How do you cover a helical surface where greasy side chains sit among serines and charged groups? A binder has to bury the former without leaving the latter short of water or polar partners. That was the problem posed by this target, a bacterial four helix bundle protein.

Target sequence: MSYFSFEDLDVWKRGCRVAVEICSLLRDSREWGLRDQMIRAAISISSNIAEGAERSTPRDFARFLDVARGSAAELRTQLYIAVRAEMVSDQAANSLIMELKEISSMLYSLSQQQRAKVKEEDPSHFTLNTSHSPDTSHSAAEPR

Starting 68-residue minibinder: SGFLSALAEDGKLSDKAAEHVAKIFAKLFGADKKVEKRMAEELKKAKNAEELDEVFDKLMEEERKRQQ

Structure prediction before any mutation:
Amino acid sequence: MSYFSFEDLDVWKRGCRVAVEICSLLRDSREWGLRDQMIRAAISISSNIAEGAERSTPRDFARFLDVARGSAAELRTQLYIAVRAEMVSDQAANSLIMELKEISSMLYSLSQQQRAKVKEEDPSHFTLNTSHSPDTSHSAAEPR
Amino acid sequence: SGFLSALAEDGKLSDKAAEHVAKIFAKLFGADKKVEKRMAEELKKAKNAEELDEVFDKLMEEERKRQQ
Repeated sequence: MSYFSFEDLDVWKRGCRVAVEICSLLRDSREWGLRDQMIRAAISISSNIAEGAERSTPRDFARFLDVARGSAAELRTQLYIAVRAEMVSDQAANSLIMELKEISSMLYSLSQQQRAKVKEEDPSHFTLNTSHSPDTSHSAAEPR
Repeated sequence: SGFLSALAEDGKLSDKAAEHVAKIFAKLFGADKKVEKRMAEELKKAKNAEELDEVFDKLMEEERKRQQ
């Protein structure tokens, strides 16, 4: 019997791999400030995925996935800056930038999937008047 | 602020998230299991984003010294 774990999520595995690659890329850098910021951003991607997956509600999971996506965008921006600052070559950074774009897309898709669950479970968050869709058959509980 | 954005809703990591962060940090810097467990315990004790940042700053400085 296997239990679902954030460790089974492809986006988490890819986030971890990015963190390893960031450390390798910056190993010899003497720009300690930007290096430390980039390592923190890289760790934040997988950490937020893990934290969100441990939460009990889709609403919480979606929030943490959105924050992980923000960390991915932050790290991608820092890579562009590192290239412009000549800390790394454009060639060395390119694969990580492309991977972070894919990670961002995966995080967005997963977050939207979780938010769709929130709408099913709590129709009071639906922006249209609930009288337009008085469907009492969905499993969502009474509005709170 | 490096770690603060994501996990600062109440500023505290779940035990599993702290263990995950410590595992990744230890893997990145080649720390052994003893150091990994210490990192996890320090992260679990952080009560807010500022304390998390302090733990990360401490861990990054220790790593810098090991690279020396």

The binder met the site with its N-terminal loop, helix 1 and helix 3. Each design was made from, and compared with, the best one so far, which I call the template. All structures and outcomes here were computed, not measured.

## Design 1: D57W+M60Y

In terms of predicted binding, D57W+M60Y made the binder inferior to the template. On helix 3, D57 had formed a salt bridge with target R40, and M60 had rested on target D36 and I39. The variant could not be placed reliably, perhaps because two bulky rings replaced a complementary charge and a flexible chain.

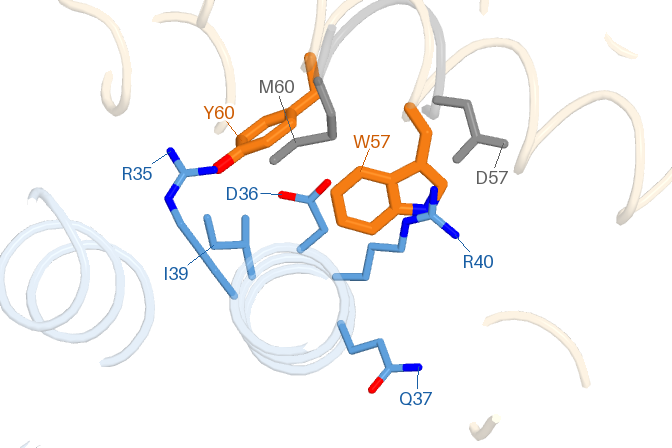
D57W+M60Y laid onto the earlier pose, with old side chains gray, new ones orange, and target residues including D36, I39 and R40 blue. Each close-up shows one of several predicted models, with close polar atoms joined by dashes; some don't hold up in repeat predictions, and the text doesn't count them.

## Design 2: L28I+E54A

L28I+E54A was predicted to bind far more tightly, and both edits entered the template. On helix 1, I28 kept leucine's partners, target A19, V20, C23 and I43. Binder position 54, on helix 3, had no lasting contact either way. Elsewhere, binder F3, I24 and K27 gained contacts with target I43, A19 and V20, respectively, while K16 lost its salt bridge to target E54. Isoleucine may have seated the helix better, and alanine favors helices, but neither edit was tested alone.

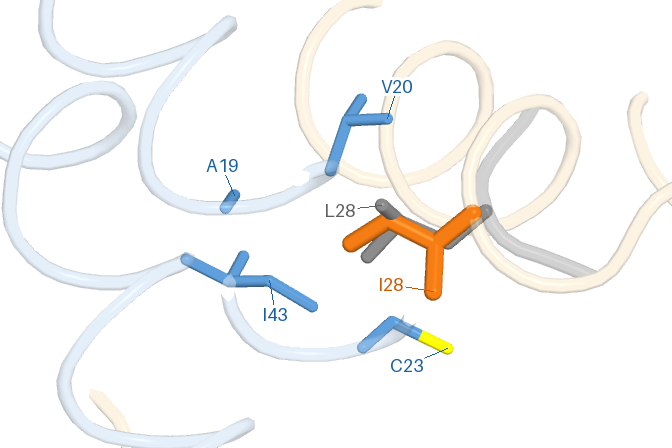
L28I beside target A19, V20, C23 and I43.

## Design 3: I24F+M60H

Modelled binding under I24F+M60H was severely impaired. I24 on helix 1 had fitted against target C16, A19 and I43, and M60 against target D36 and I39. No dependable pose emerged. Phenylalanine may have been too large for the first spot, or histidine too polar for the second.

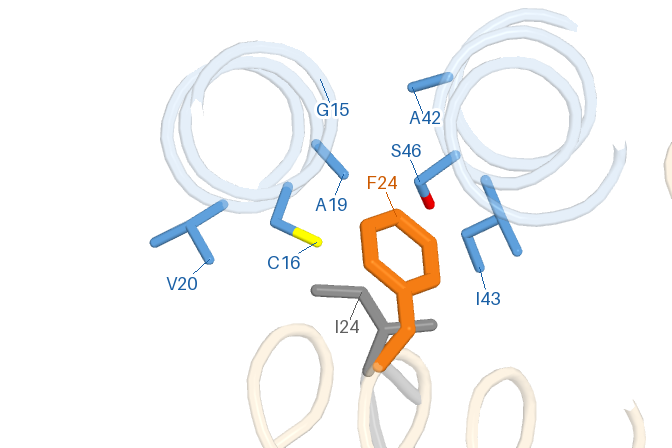
I24F laid onto the earlier pose, near target C16, A19 and I43.

## Design 4: H20M+R64L

H20M+R64L gave a binder predicted to be far inferior to the template. H20 on helix 1 had nestled among target F6, W12, S46, S47 and A50, hydrogen bonding to W12 and S46. R64 on helix 3 had lain against target W32 and paired with target D36. Neither replacement could supply those polar interactions, which may explain why no convincing complex formed.

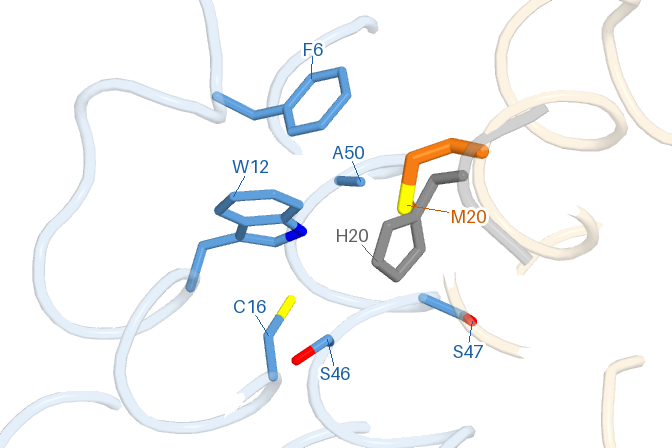
H20M among target F6, W12, S46 and A50.

## Design 5: A17M+D57L

A17M+D57L was flagged as much looser in the prediction, with no trustworthy pose. Small A17 on helix 1 had sat against target E51, where methionine plausibly lacked room. Leucine at 57 resembled aspartate in shape but offered target R40 no charge.

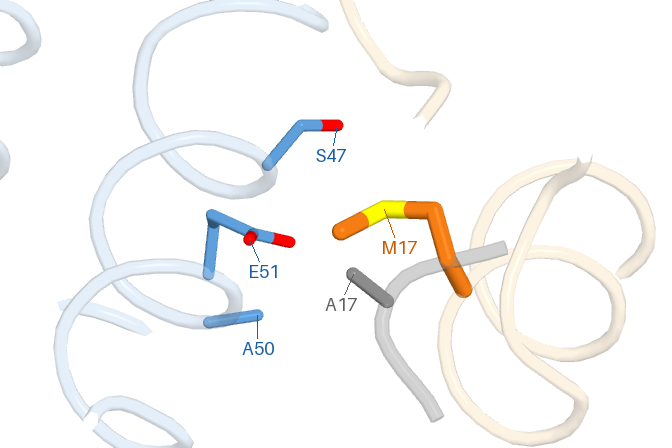
A17M near target S47, A50 and E51.

## Design 6: A6M+V21T

Computed binding under A6M+V21T was improved, and both edits were carried forward. In the loop, A6 had touched target V67, whereas M6 lay against target F64. On helix 1, V21 had only grazed target I43 and S47, but T21 hydrogen bonded to S47. Threonine adds a hydroxyl at about valine's size, a sensible match for a serine, though either edit could account for the gain.

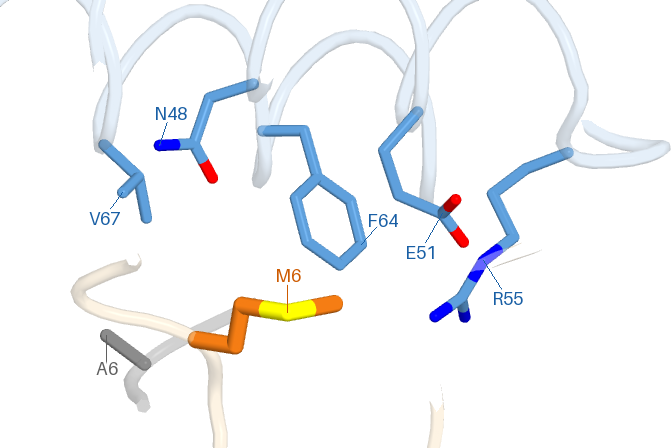
A6M near target F64 and V67.

## Design 7: M6L+E9Y

As a binder, M6L+E9Y was predicted to fall below the template. L6 lost methionine's hold on target F64. Farther along the loop, E9 had brushed target R63, and Y9 now leaned on target F64. That exchange apparently did not make up for what was removed.

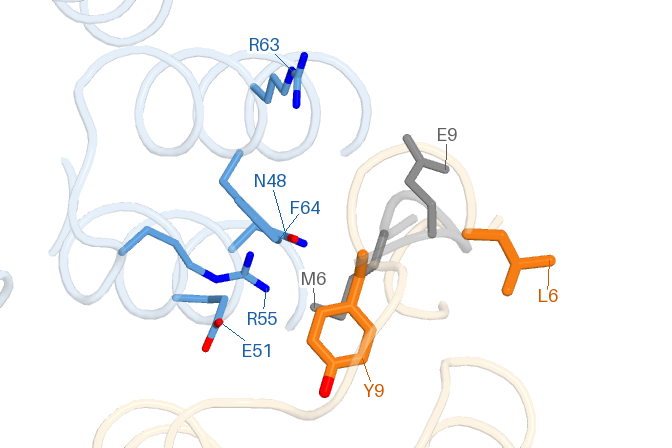
M6L+E9Y near target R63 and F64.

## Design 8: L4N+L13K+S14L+F29L

L4N+L13K+S14L+F29L came out far looser in the model, with its placement unresolved. In the template's loop, L4 had contacted target S47 and L13 target E51, while S14 made both backbone and side-chain hydrogen bonds with that glutamate. F29 on helix 1 had covered target I39. Losing the serine hydroxyl is one plausible cause among several.

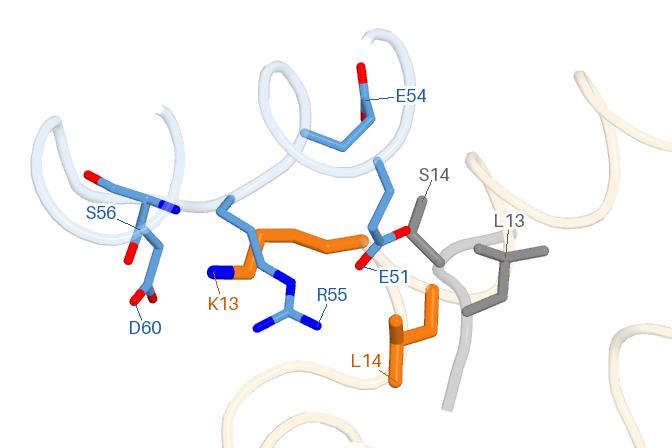
L13K+S14L laid onto the earlier pose, near target E51, E54 and R55.

## Design 9: K16A+H20L

Predicted binding under K16A+H20L was badly weakened, and no clear pose remained. On helix 1, alanine removed most of the chain that K16 had laid against target E54. Leucine could not reproduce the hydrogen bond from H20 to target S46, suggesting again that hydrophobicity alone did not suit that pocket.

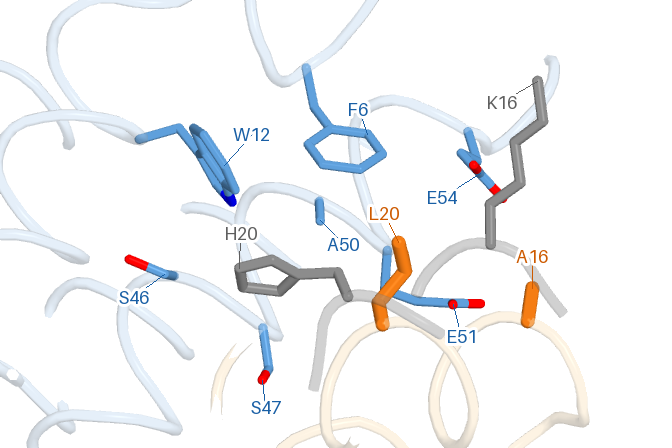
K16A+H20L near target F6, W12, S46 and E54.

## Design 10: M6A+A17K+T21V+F56Y

M6A+A17K+T21V+F56Y left the binder far behind the template in computed affinity, without a credible pose. Two edits undid design 6, giving up its contacts with target F64 and S47. The others put a long lysine where A17 had met target A50 and E51, and a hydroxyl on F56 of helix 3, which had covered target R40 and I43. Either addition could have crowded the interface.

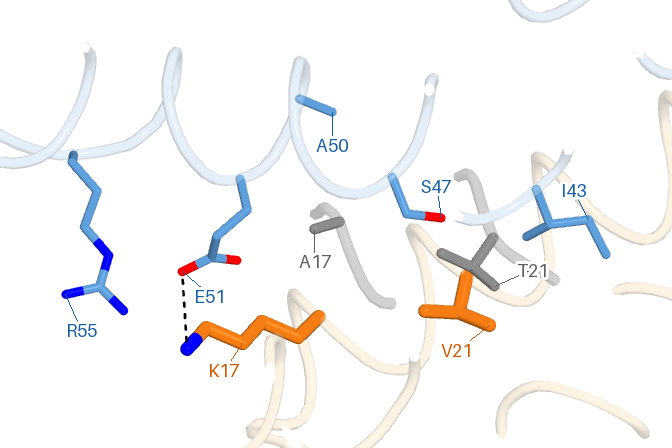
A17K+T21V near target S47, A50 and E51.

## Design 11: S5K+H20L

S5K+H20L was expected to bind much more loosely. Loop residue S5 had no regular partner, and K5 merely skimmed target V67. L20 retained target F6 but lost histidine's contacts with target W12, S46, S47 and A50, hydrogen bond included. That makes position 20 the likelier cause.

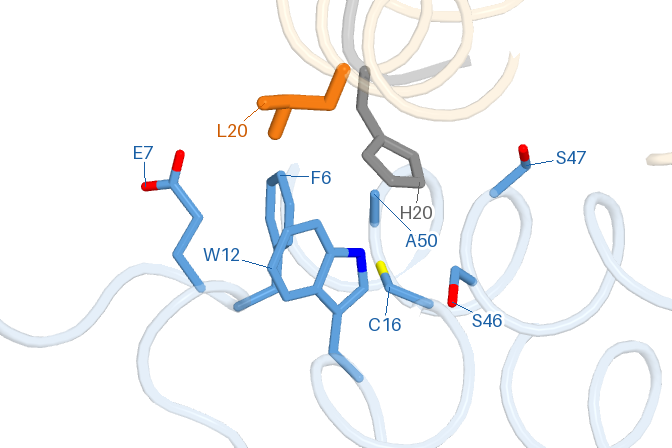
H20L among target F6, W12, S46, S47 and A50.

## Design 12: F3H+L7N+D10E+D57G

Modelled binding under F3H+L7N+D10E+D57G dropped sharply. In the loop, F3 had engaged target R40, I43 and S44, whereas H3 only grazed target E74. N7 added faint contacts, and E10 preserved aspartate's salt bridge to target R55. G57 lost the bridge to target R40 and may also have destabilized helix 3. Binder H20 and F29 lost packing too, so the disturbance seemed to spread.

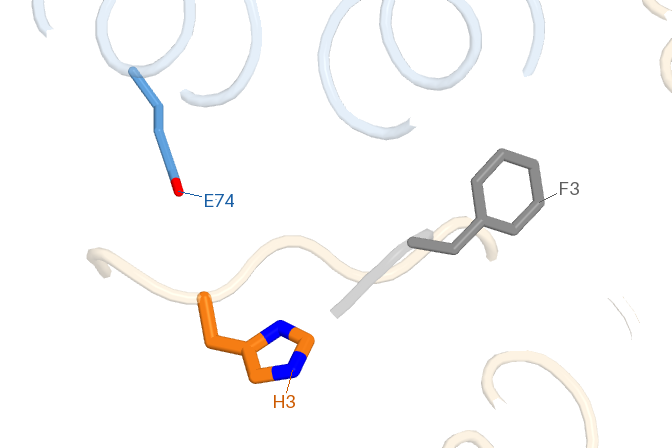
F3H near target E74, with the old binder laid onto the new pose.

## Design 13: K12N+I28K

In terms of predicted binding, K12N+I28K was far inferior to the template and could not be positioned with confidence. Loop residue K12 had hardly reached target E51 and R55. I28 had occupied the nonpolar patch of target A19, V20, C23 and I43, so the cost of burying a lysine there is the stronger suspect.

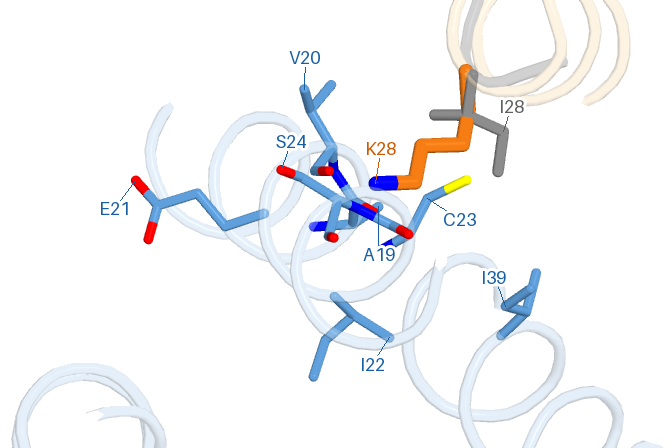
I28K laid onto the earlier pose, near target A19, V20 and C23.

## Design 14: F3H+S14R+K16H+H20S

F3H+S14R+K16H+H20S was computed to be much looser, with no settled binding mode. It disturbed several contacts at once: F3 around target I43, S14 with target E51, K16 with target E54, and H20 beside target F6 and W12. Serine was probably too short to replace histidine, but the effects cannot be separated.

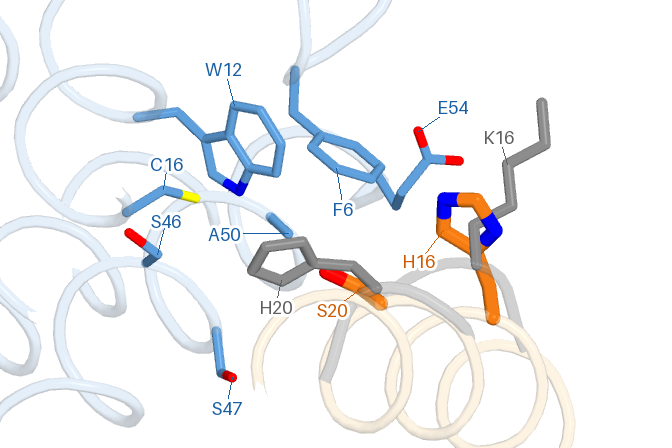
K16H+H20S near target F6, W12, S46 and E54.

## Design 15: M6A+L13F+V35L+L59Y

Predicted binding under M6A+L13F+V35L+L59Y was improved, and all four edits joined the template. F13 kept leucine's contact with target E51 and added target S47, while neighboring S14 gained target E54. The improvement came although A6 gave up target F64 and F3 lost target R40. Positions 35 (helix 2) and 59 (helix 3) had no persistent target contact before or after. Broader coverage by the ring is a reasonable explanation, though changes within the binder's fold may have contributed.

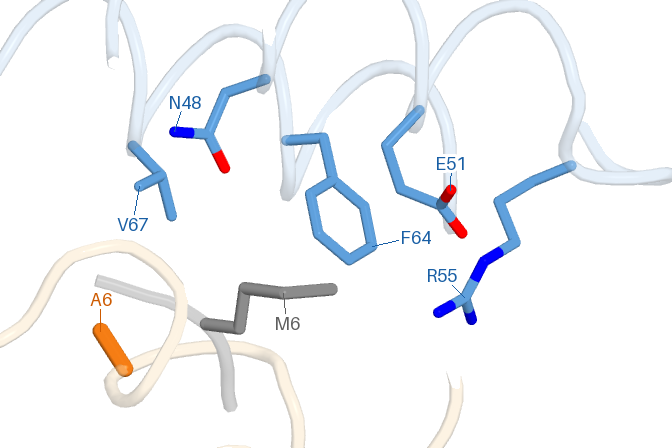
M6A near target F64 and V67.

## Design 16: K16L+D53E

K16L+D53E made the binder poorer than the template in the prediction. L16 still rested on target E54, and on helix 3, E53 turned aspartate's glancing contact with target R40 into a salt bridge. The contacts do not explain the decline, although removing a positive charge beside a glutamate may have mattered.

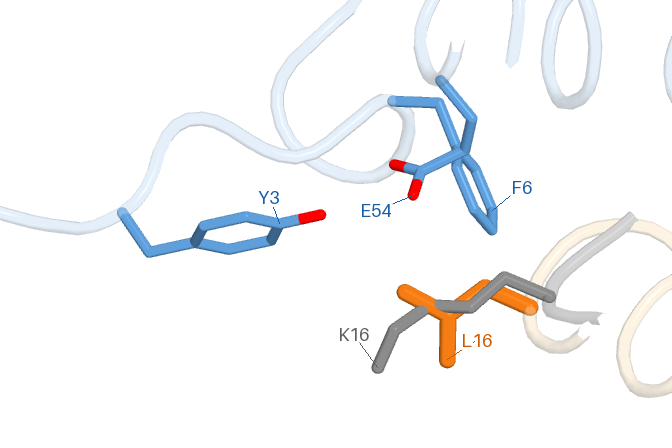
K16L near target Y3, F6 and E54.

## Design 17: L7Y+T21L

L7Y+T21L was flagged as far weaker in modelled binding. Loop position 7 moved from target R63 and V67 to target E51 and F64. L21 reached target I43 but gave up the hydrogen bond to target S47, and binder F25 lost its own contact with I43. Leucine may have displaced a useful neighbor while leaving the serine unpaired.

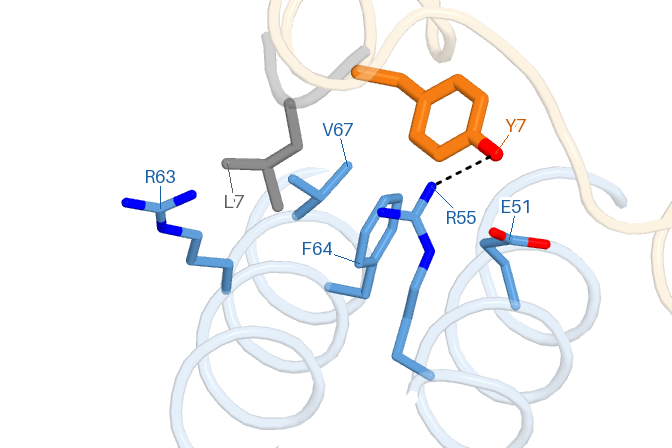
L7Y near target E51, R63, F64 and V67.

## Design 18: L4V+F13Y+T21Q+K27M

Computed binding under L4V+F13Y+T21Q+K27M was greatly impaired, and the pose shifted. V4 lost a marginal contact with target N48, Y13 no longer held target S47 and E51, and Q21 lacked threonine's hydrogen bond. On helix 1, position 27 traded target V20 for C16. Binder K23 gained a salt bridge to target E7, but S14 lost its backbone hydrogen bond with target E51. Polarity at 21 seemingly needed the right reach as well.

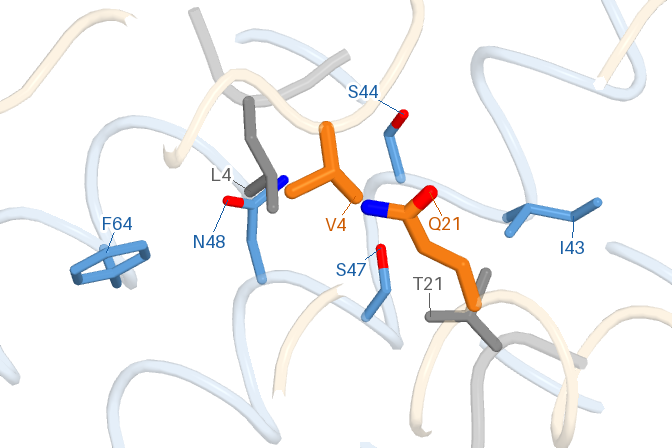
L4V+T21Q near target I43, S47 and N48.

## Design 19: F13R+S14D

F13R+S14D was predicted to be far inferior to the template, and yielded no reliable pose. F13 had covered target S47 and E51, while S14 had hydrogen bonded to target E51 and touched target E54. Aspartate was probably repelled by those glutamates, and the neighboring arginine did not rescue it.

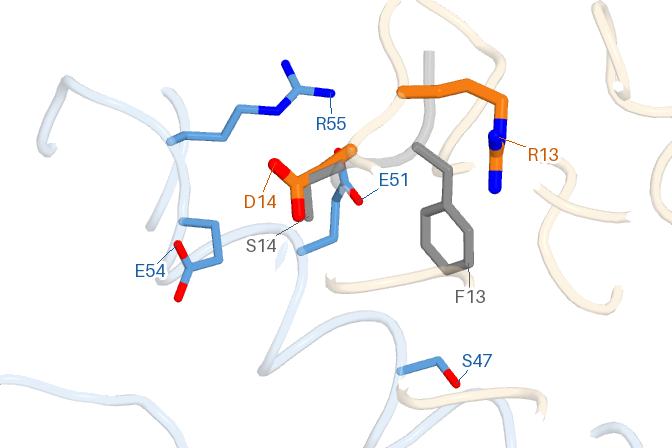
F13R+S14D near target S47, E51, E54 and R55.

## What this target wants

The best overall was design 15, predicted to bind far better than the start. It carried L13F+V21T+L28I+V35L+E54A+L59Y, with position 6 back at alanine.

Final sequence: SGFLSALAEDGKFSDKAAEHTAKIFAKIFGADKKLEKRMAEELKKAKNAEELDAVFDKYMEEERKRQQ

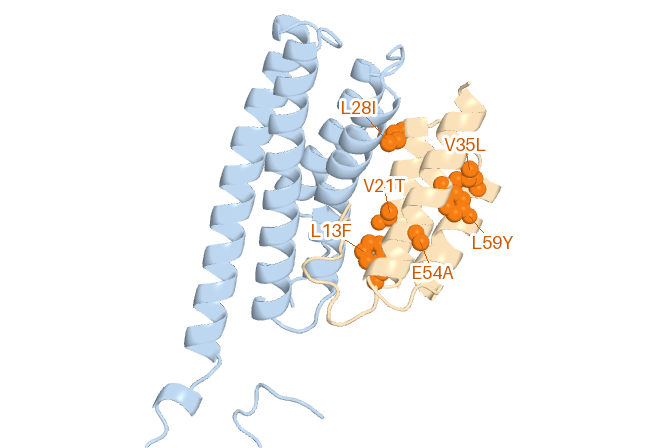
The final complex, with the target pale blue, the binder pale orange, and side chains that differ from the start as orange spheres.

Since edits always came in groups, preferences at single positions are inferences. On helix 1, the predictions favor aliphatic I24 and I28 against the target's patch around A19, C23 and I43, supported by binder F25 and F29. Toward the polar part of the site they favor a small A17, H20 bonding to target S46, and a short hydroxyl side chain at 21 for target S47.

In the loop, they favor hydrophobic F13 and neutral S14 at target E51, with an acid at 10 facing target R55. On helix 3, they favor F56 and M60 over target I43 and I39, D57 paired with target R40, and R64 against target W32.

They argue against extra bulk at 17 or 24, a charge at 14 or 28, an aliphatic replacement for H20, longer side chains at 21, and removing the acid at 57.